Target: bacterial translation initiation factor IF-1

Target sequence: MQDSDVPANGTTNNTGSSKDFLEAEGEIVELLPAATFRVRLQNGHEILGHLSGRMRMHRIRLLPGDKVKVQMTPYDLTKGRIIYRF

Starting nanobody, numbered sequentially along the chain: EVQLQASGGGLVQAGGSLRLSCAASGRITDNNAMAWFRQAPGKEREFVTAIVLIGDITSYTDSVKGRFTISRDNAKNTVYLEMNSLKPEDTAVYYCATIPRGLPPGFRRAEYWDYWGQGTQVTVSS

Predicted starting complex, target first:
């Protein structure tokens, strides 16, 4: 057996209250290649954000200064998914 | 080494509002997360909301989303829970907790939190 096993788990969810998703509000400070964005959260914390599939389907354009909501996981607090523009 | 003091509970009519406070003493850094849990009679302690102090990154249980807001005072080691549109089902003893490292997976389970304050009673009358 070789290998490190990858803990593949992405399926289990019995209720919305059991999700580990996190949210933050921030501001777009820079547009980056490949539809990614530098987002400044509270207290100066900056993350790398990408558009959600829903926002890409609706052709949402983000500009510096736009206020956004990002969704994150506890596994990496330096990256997030932009799910809403205020 | 870390002490938490929760306050602000009381009796309120359904539809009303309350603001709870959790003051921390001792070593609290931006790597800490702070949370509110609640326990109704005969039930286990359940997760309400949490905030990771770096970035003010939050999570809410579904039943309070849109009604409760967690926030913090940058000038004080204090976290707040603003509770609006209160319902009788929100009646519980509310506890605040902190963990000295970021927010681990499974953070909604009470056993992952290291330090706890004494609770404050919230009673919502119909």
């Amino acid at each position: 057996m070789q290998d490190s096993d990858v803990p593949a788990n992405g399926t289990t969810n019995n209720t919305g209250s059991s999700k580990d998703f996190l949210e933050a509000e921030g501001e777009i400070v820079e547009l980056l290649p490949a539809a990614t964005f530098r987002v400044r959260l509270q207290n100066g914390h900056e993350i790398l954000g990408h558009l959600s599939g829903r926002m890409r389907m609706h052709r949402i354009r983000l500009l510096p200064g736009d206020k956004v909501k990002v969704q994150m996981t506890p596994y990496d607090l330096t990256k997030g998914r932009i799910i809403y523009r205020f | 080494e870390v002490q938490l003091q929760a306050s602000g509970g009381g009796l309120v009519q359904a539809g009303g509002s309350l603001r709870l406070s959790c003051a921390a003493s001792g070593r609290i850094t931006d790597n800490n997360a702070m949370a509110w849990f609640r326990q109704a009679p005969g039930k286990e302690r359940e997760f309400v909301t949490a905030i990771v102090l770096i970035g003010d990154i939050t999570s809410y249980t579904d039943s309070v989303k849109g009604r409760f807001t967690i926030s913090r005072d940058n000038a004080k080691n204090t976290v707040y829970l603003e509770m609006n549109s209160l319902k009788p089902e929100d009646t519980a003893v509310y506890y605040c907790a902190t963990i000295p490292r970021g927010l681990p997976p499974g953070f909604r389970r009470a056993e992952y939190w290291d330090y706890w304050g004494q609770g404050t009673q919230v009673t919502v009358s119909s």

All structures and binding effects described here are computed predictions, not measurements.

## Candidate 1: P105F

The mutation replaces Pro105 in the binder's CDR3, which has no assignable contacts because the starting design lacks a reliable pose. Predicted affinity is essentially unchanged. The binding mode remains unresolved with phenylalanine, and the starting design stays the current lead.

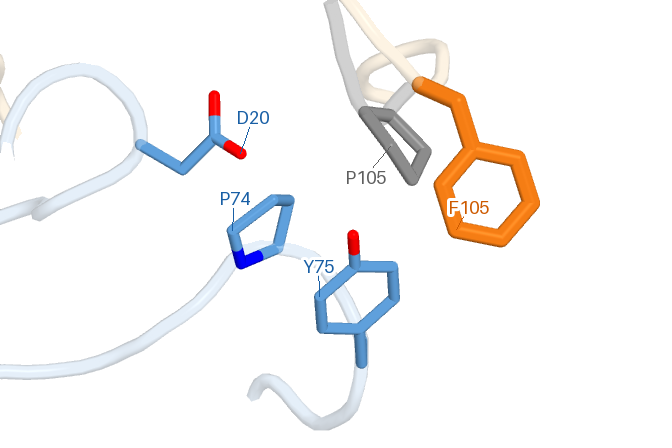
P105F near target Asp20, Pro74 and Tyr75, with the old side chain gray, the new one orange and target residues blue. Dashes in these pictures mark polar contacts in a single prediction; the text follows the consensus of the predictions, so the two can differ.

## Candidate 2: T58Y

Binder Thr58, in CDR2, likewise has no defined partner. With tyrosine, predicted affinity increases greatly, and this becomes the current lead. Tyr58 pairs backbone to backbone with target Glu23, rests against that residue and hydrogen-bonds to target Glu25. Its ring and hydroxyl probably help align CDR2 along this target strand.

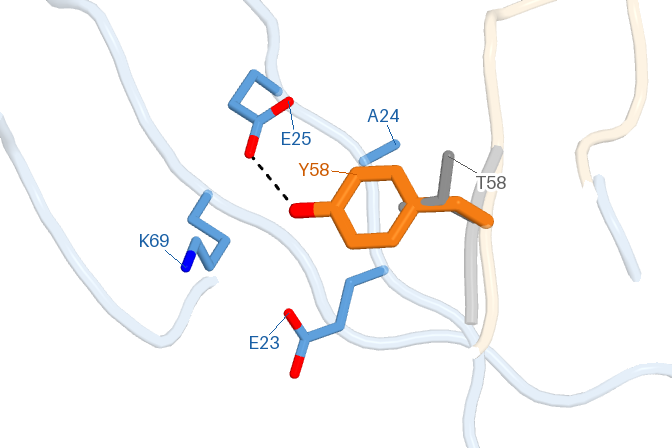
T58Y beside target Glu23, Ala24, Glu25 and Lys69.

## Candidate 3: I54P/G55T/I57V

In CDR2, Ile54 touches target His45, Gly55 shares a backbone hydrogen bond with target Gln42, and Ile57 sits among target Leu22, Ala24, Leu41 and Met72. The candidate is predicted to bind more weakly. Pro54 gains a backbone bond to target Asn43, but Thr55 only grazes the surface, and Val57 reaches just Leu22 and Met72. Binder Leu53 and Asp56 also lose contacts. Thinner packing and a reshaped loop may both contribute.

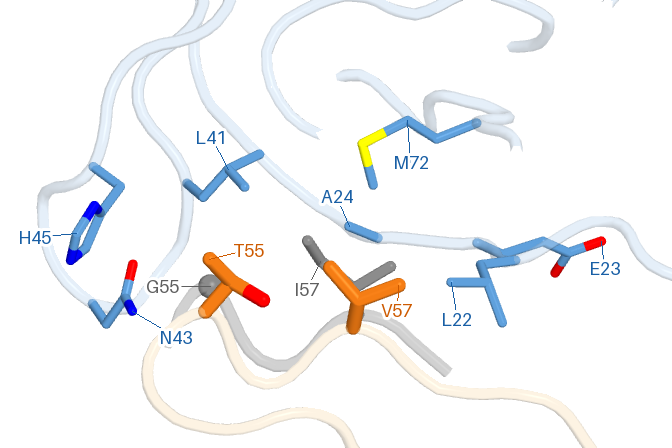
I57V and G55T among target Leu22, Ala24, Leu41, Asn43, His45 and Met72.

## Candidate 4: G55R

Arginine replaces binder Gly55, the backbone partner of target Gln42. Predicted affinity decreases sharply. No dependable pose remains, possibly because this part of CDR2 has no room for a long, charged side chain.

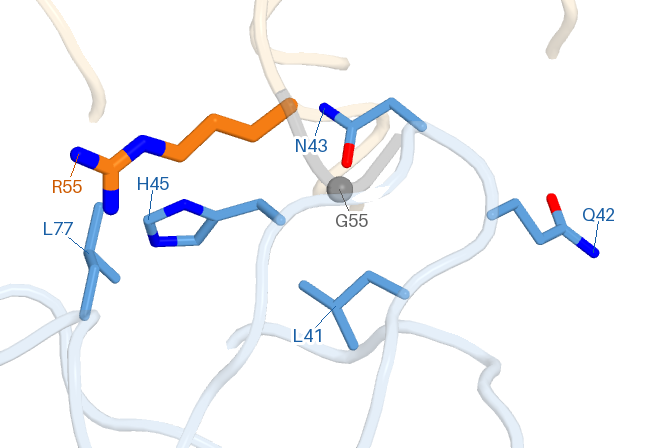
G55R near target Leu41, Gln42, Asn43 and His45.

## Candidate 5: D56S/Y58I/L103K

Binder Asp56 contacts target Gln42, Tyr58 holds target Glu23 and Glu25, and Leu103 in CDR3 leans on target Leu22. The predicted effect is strongly negative, and the binder cannot be placed reliably. Losing the tyrosine and putting a charge beside a hydrophobic residue are both plausible causes.

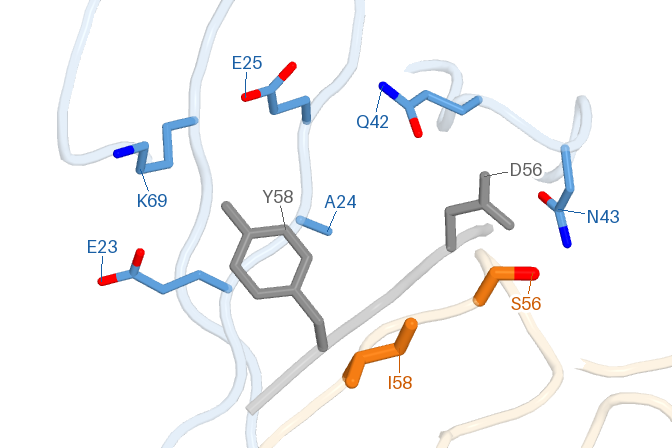
Y58I and D56S with target Glu23, Glu25, Gln42 and Asn43.

## Candidate 6: G55S

Binder Gly55, bonded to the backbone of target Gln42, becomes serine. Predicted affinity barely moves, and the current lead stands. Ser55 touches target Asn43 instead, and binder Lys65 gains a salt bridge to target Glu23, while binder Leu53, Ile54 and Ile57 give up contacts. Gains and losses appear to cancel.

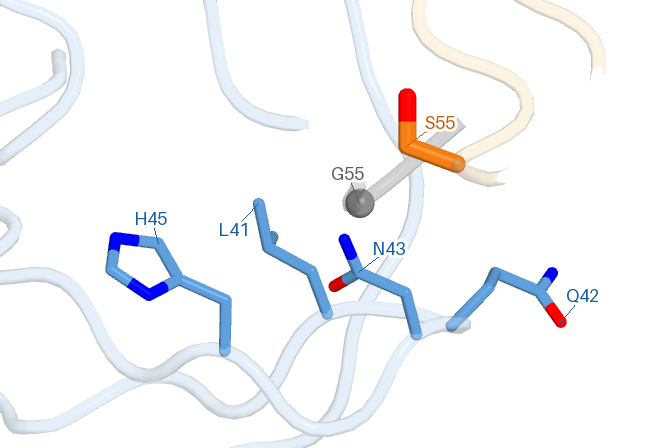
G55S beside target Leu41, Gln42, Asn43 and His45.

## Candidate 7: I57V/Y58Q/F107Y

Binder Ile57 fills the hydrophobic patch around target Leu22, Tyr58 engages target Glu23 and Glu25, and Phe107 in CDR3 also meets Leu22. This combination is predicted to bind far more weakly. Without a trustworthy pose the cause is uncertain, though weakening neighboring CDR2 anchors together could explain it.

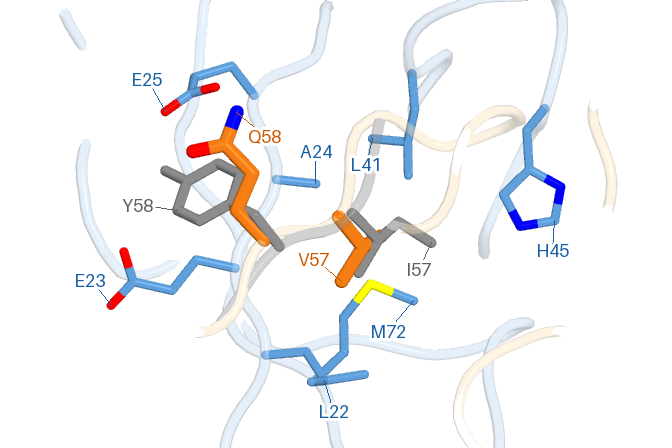
I57V and Y58Q overlaid on the current lead's pose, near target Leu22, Glu23, Glu25 and Met72.

## Candidate 8: Y58F

This mutation removes the hydroxyl from binder Tyr58, which contacts target Glu23 and Glu25. Predicted affinity decreases. Phe58 keeps the backbone pairing and packing with Glu23 but loses the hydrogen bond to Glu25, suggesting that the hydroxyl matters as a donor to this acidic residue.

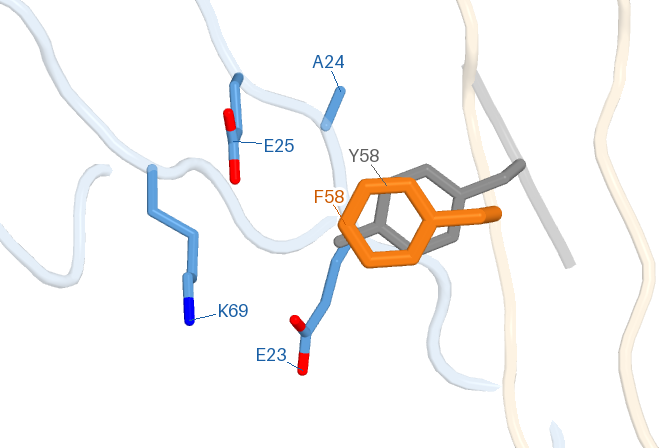
Y58F beside target Glu23, Ala24, Glu25 and Lys69.

## Candidate 9: R108E

Arg108 in the binder's CDR3 lies against target Lys19 and hydrogen-bonds to its backbone. Reversing the charge has a large negative predicted effect and leaves the pose undefined. Glutamate cannot donate that bond and may be repelled by nearby target Asp20.

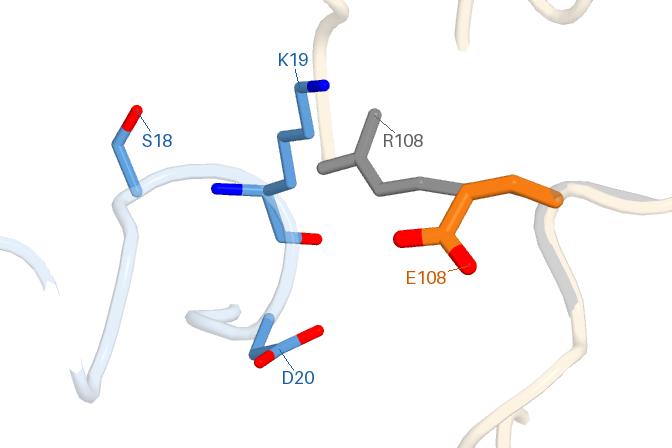
R108E overlaid on the current lead's pose, near target Ser18, Lys19 and Asp20.

## Candidate 10: G55S/S59D/R108E

Binder Gly55, Ser59 and Arg108 bond to the target backbone at Gln42, Phe21 and Lys19, respectively. Predicted affinity decreases steeply, and no convincing pose emerges. R108E did as much alone and could account for the result, so the effect of S59D is unknown.

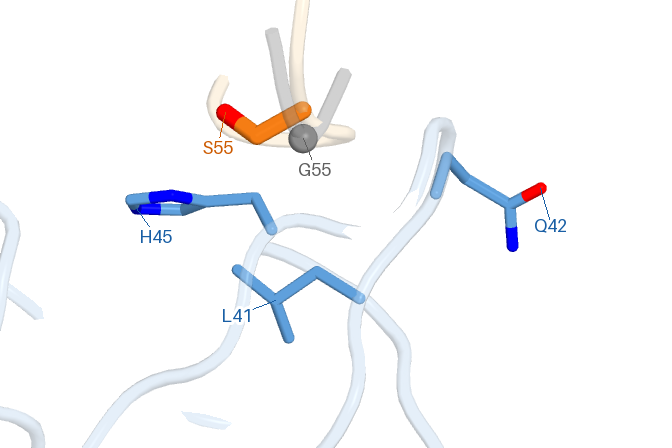
G55S overlaid on the current lead's pose, near target Leu41, Gln42 and His45.

## Candidate 11: Y58K

Lysine takes the place of binder Tyr58 against target Glu23 and Glu25. The variant is predicted to bind more weakly. Lys58 retains only the backbone pairing with Glu23. New salt bridges, from binder Lys65 to target Glu23 and binder Arg108 to target Asp20, apparently cannot make up for the ring and hydroxyl.

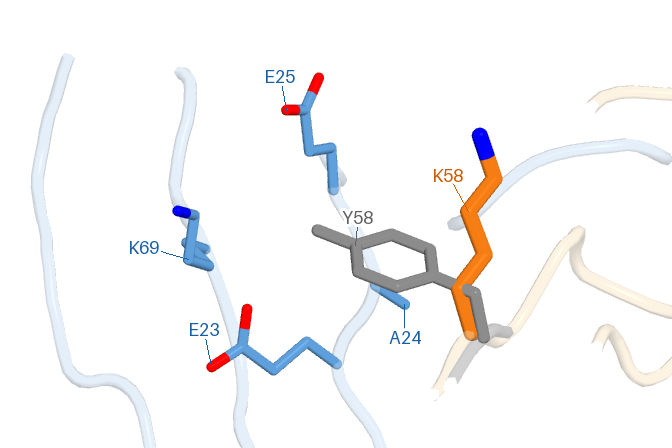
Y58K near target Glu23, Ala24, Glu25 and Lys69.

## Candidate 12: G55A

A methyl group is added at binder Gly55, which pairs with the backbone of target Gln42. The predicted effect is neutral, so glycine stays. Ala55 trades that bond for packing against target Leu41 and His45. As with serine, a small side chain seems to fit.

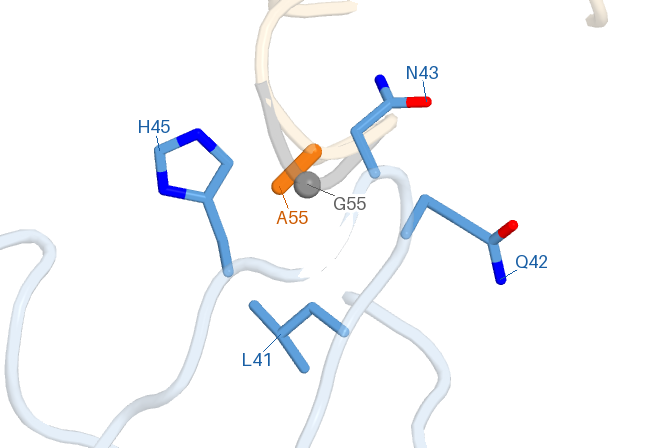
G55A among target Leu41, Gln42, Asn43 and His45.

## Candidate 13: L103I

Binder Leu103, resting on target Leu22, becomes its beta-branched isomer. Predicted affinity increases markedly, making this the current lead. Ile103 reaches target Pro74 as well as Leu22. Hydrogen bonds form from binder Asp56 to target Asn43 and from the binder's Gly106 backbone to target Asp20, while binder Gly55 loses its bond. The branching may seat CDR3 better, with adjustments spreading to CDR2.

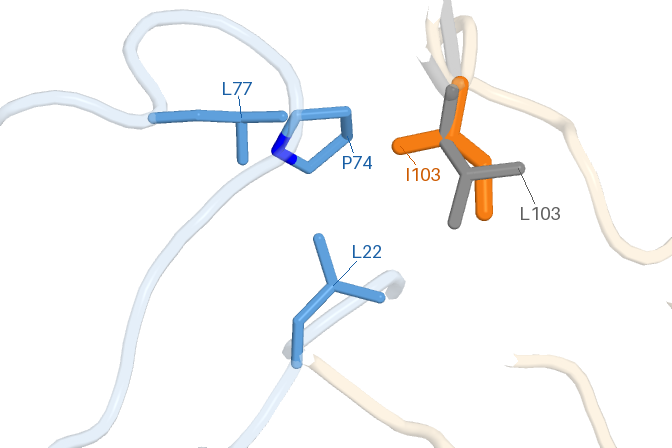
L103I with target Leu22, Pro74 and Leu77.

## Candidate 14: I57V/S59I/G106I

Binder Ile57 occupies the hydrophobic patch, Ser59 bonds to the backbone of target Phe21, and Gly106 bonds to target Asp20. The candidate is predicted to bind much more weakly and has no settled pose. Reduced packing, a lost hydroxyl and crowding in CDR3 are all possible causes, and none is isolated.

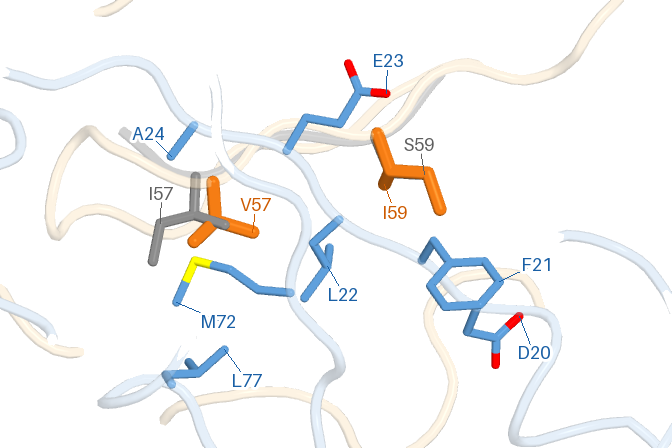
I57V and S59I overlaid on the current lead's pose, near target Phe21, Leu22, Ala24 and Met72.

## Candidate 15: S59N

Asparagine replaces binder Ser59, which bonds to the backbone of target Phe21. Predicted affinity holds about level, and the current lead is retained. Asn59 keeps that bond and also reaches the backbone of target Lys19. The contacts do not explain why this brings no gain.

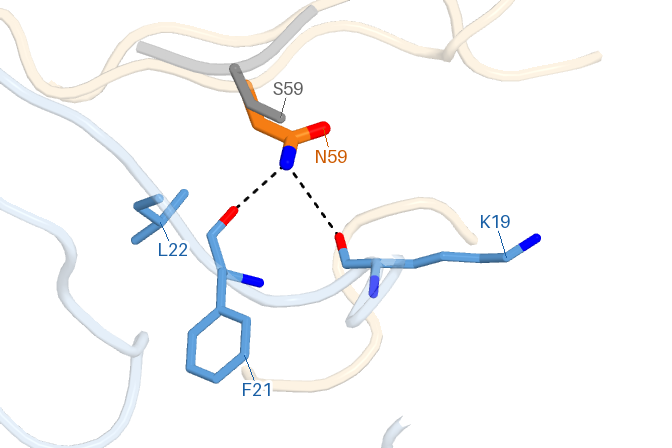
S59N beside target Lys19, Phe21 and Leu22.

## Candidate 16: S59N/G102H/P105F

Binder Ser59 bonds to target Phe21; in CDR3, Gly102 has no consistent partner, and Pro105 touches target Pro74 and Tyr75. The combination is predicted to bind more tightly and becomes the current lead.

Asn59 again bonds to the target backbone at Lys19 and Phe21. His102 bonds to the backbone of target Pro74 and leans on target Leu77. Phe105 spreads over target Val6, Asp20, Thr73, Pro74 and Tyr75, while binder Ile103 lets go of Pro74. Since S59N alone was neutral, broader CDR3 coverage is the likely reason, although neither ring can be credited individually.

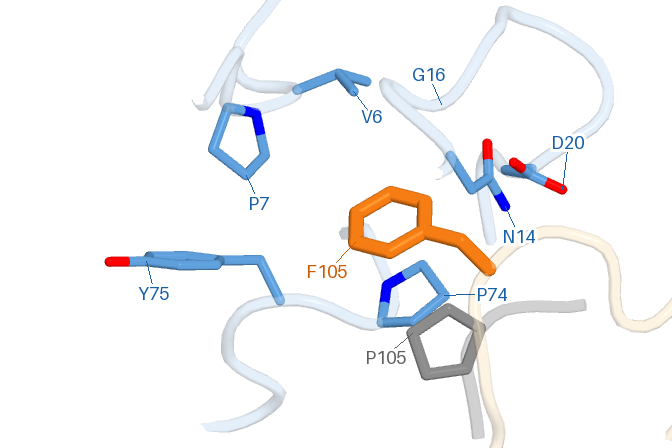
P105F among target Val6, Asp20, Pro74 and Tyr75.

## Candidate 17: F107Y

Binder Phe107, now against target Asp20, Leu22 and Pro74, gains a hydroxyl. Predicted affinity is about the same, and the mutation is not kept. Tyr107 preserves the packing and bonds to the Asp20 backbone. Binder Asp62 and Arg108 form salt bridges with target Lys19 and Asp20, respectively, but binder Ile103 leaves Leu22, perhaps offsetting the polar gains.

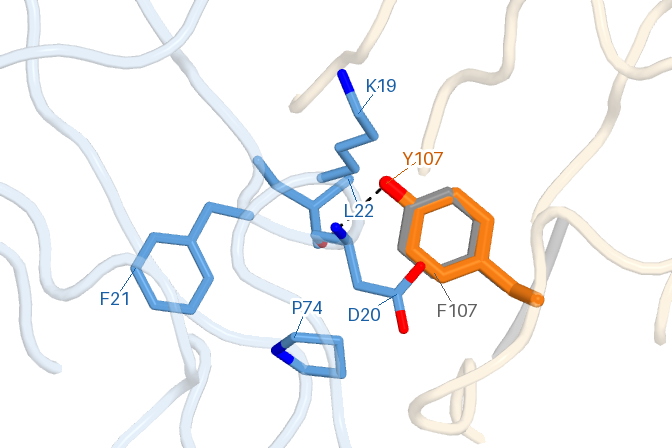
F107Y near target Lys19, Asp20, Leu22 and Pro74.

## The resulting design

The best design is candidate 16, which carries T58Y/S59N/G102H/L103I/P105F. It has a confidently modelled interface and is predicted to bind far more tightly than the starting nanobody.

Final sequence: EVQLQASGGGLVQAGGSLRLSCAASGRITDNNAMAWFRQAPGKEREFVTAIVLIGDIYNYTDSVKGRFTISRDNAKNTVYLEMNSLKPEDTAVYYCATIPRHIPFGFRRAEYWDYWGQGTQVTVSS

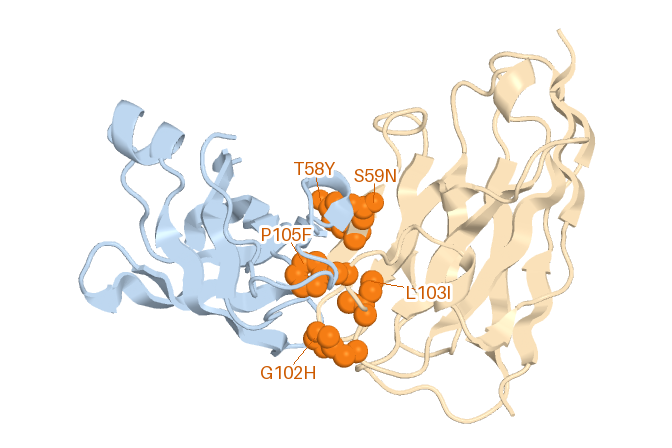
The final complex, with the target pale blue, the binder pale orange and side chains that differ from the start as orange spheres.

## What the predictions favor

In CDR2, the predictions favor tyrosine at binder position 58, paired with target Glu23 and bonded to target Glu25; neither phenylalanine nor lysine matches it. Binder Ile57 covers target Leu22, Ala24, Leu41, Met72 and Leu77. Every candidate with valine there has lower predicted affinity, though valine was never tested alone. Binder position 59 suits a compact donor, serine or asparagine, while binder Leu53, Ile54 and Asp56 engage the target around Gln42, Asn43 and His45.

In CDR3, they favor Ile103 and Phe107 against target Leu22, with His102 and Phe105 together covering the loop around target Pro74. Binder Gly106 and Arg108 add hydrogen bonds to target Asp20 and Lys19.

They argue against glutamate at binder position 108 and arginine at 55, where glycine, alanine and serine are all tolerated. Extra salt bridges are a poor guide here, since none of the candidates that gain them improves predicted affinity.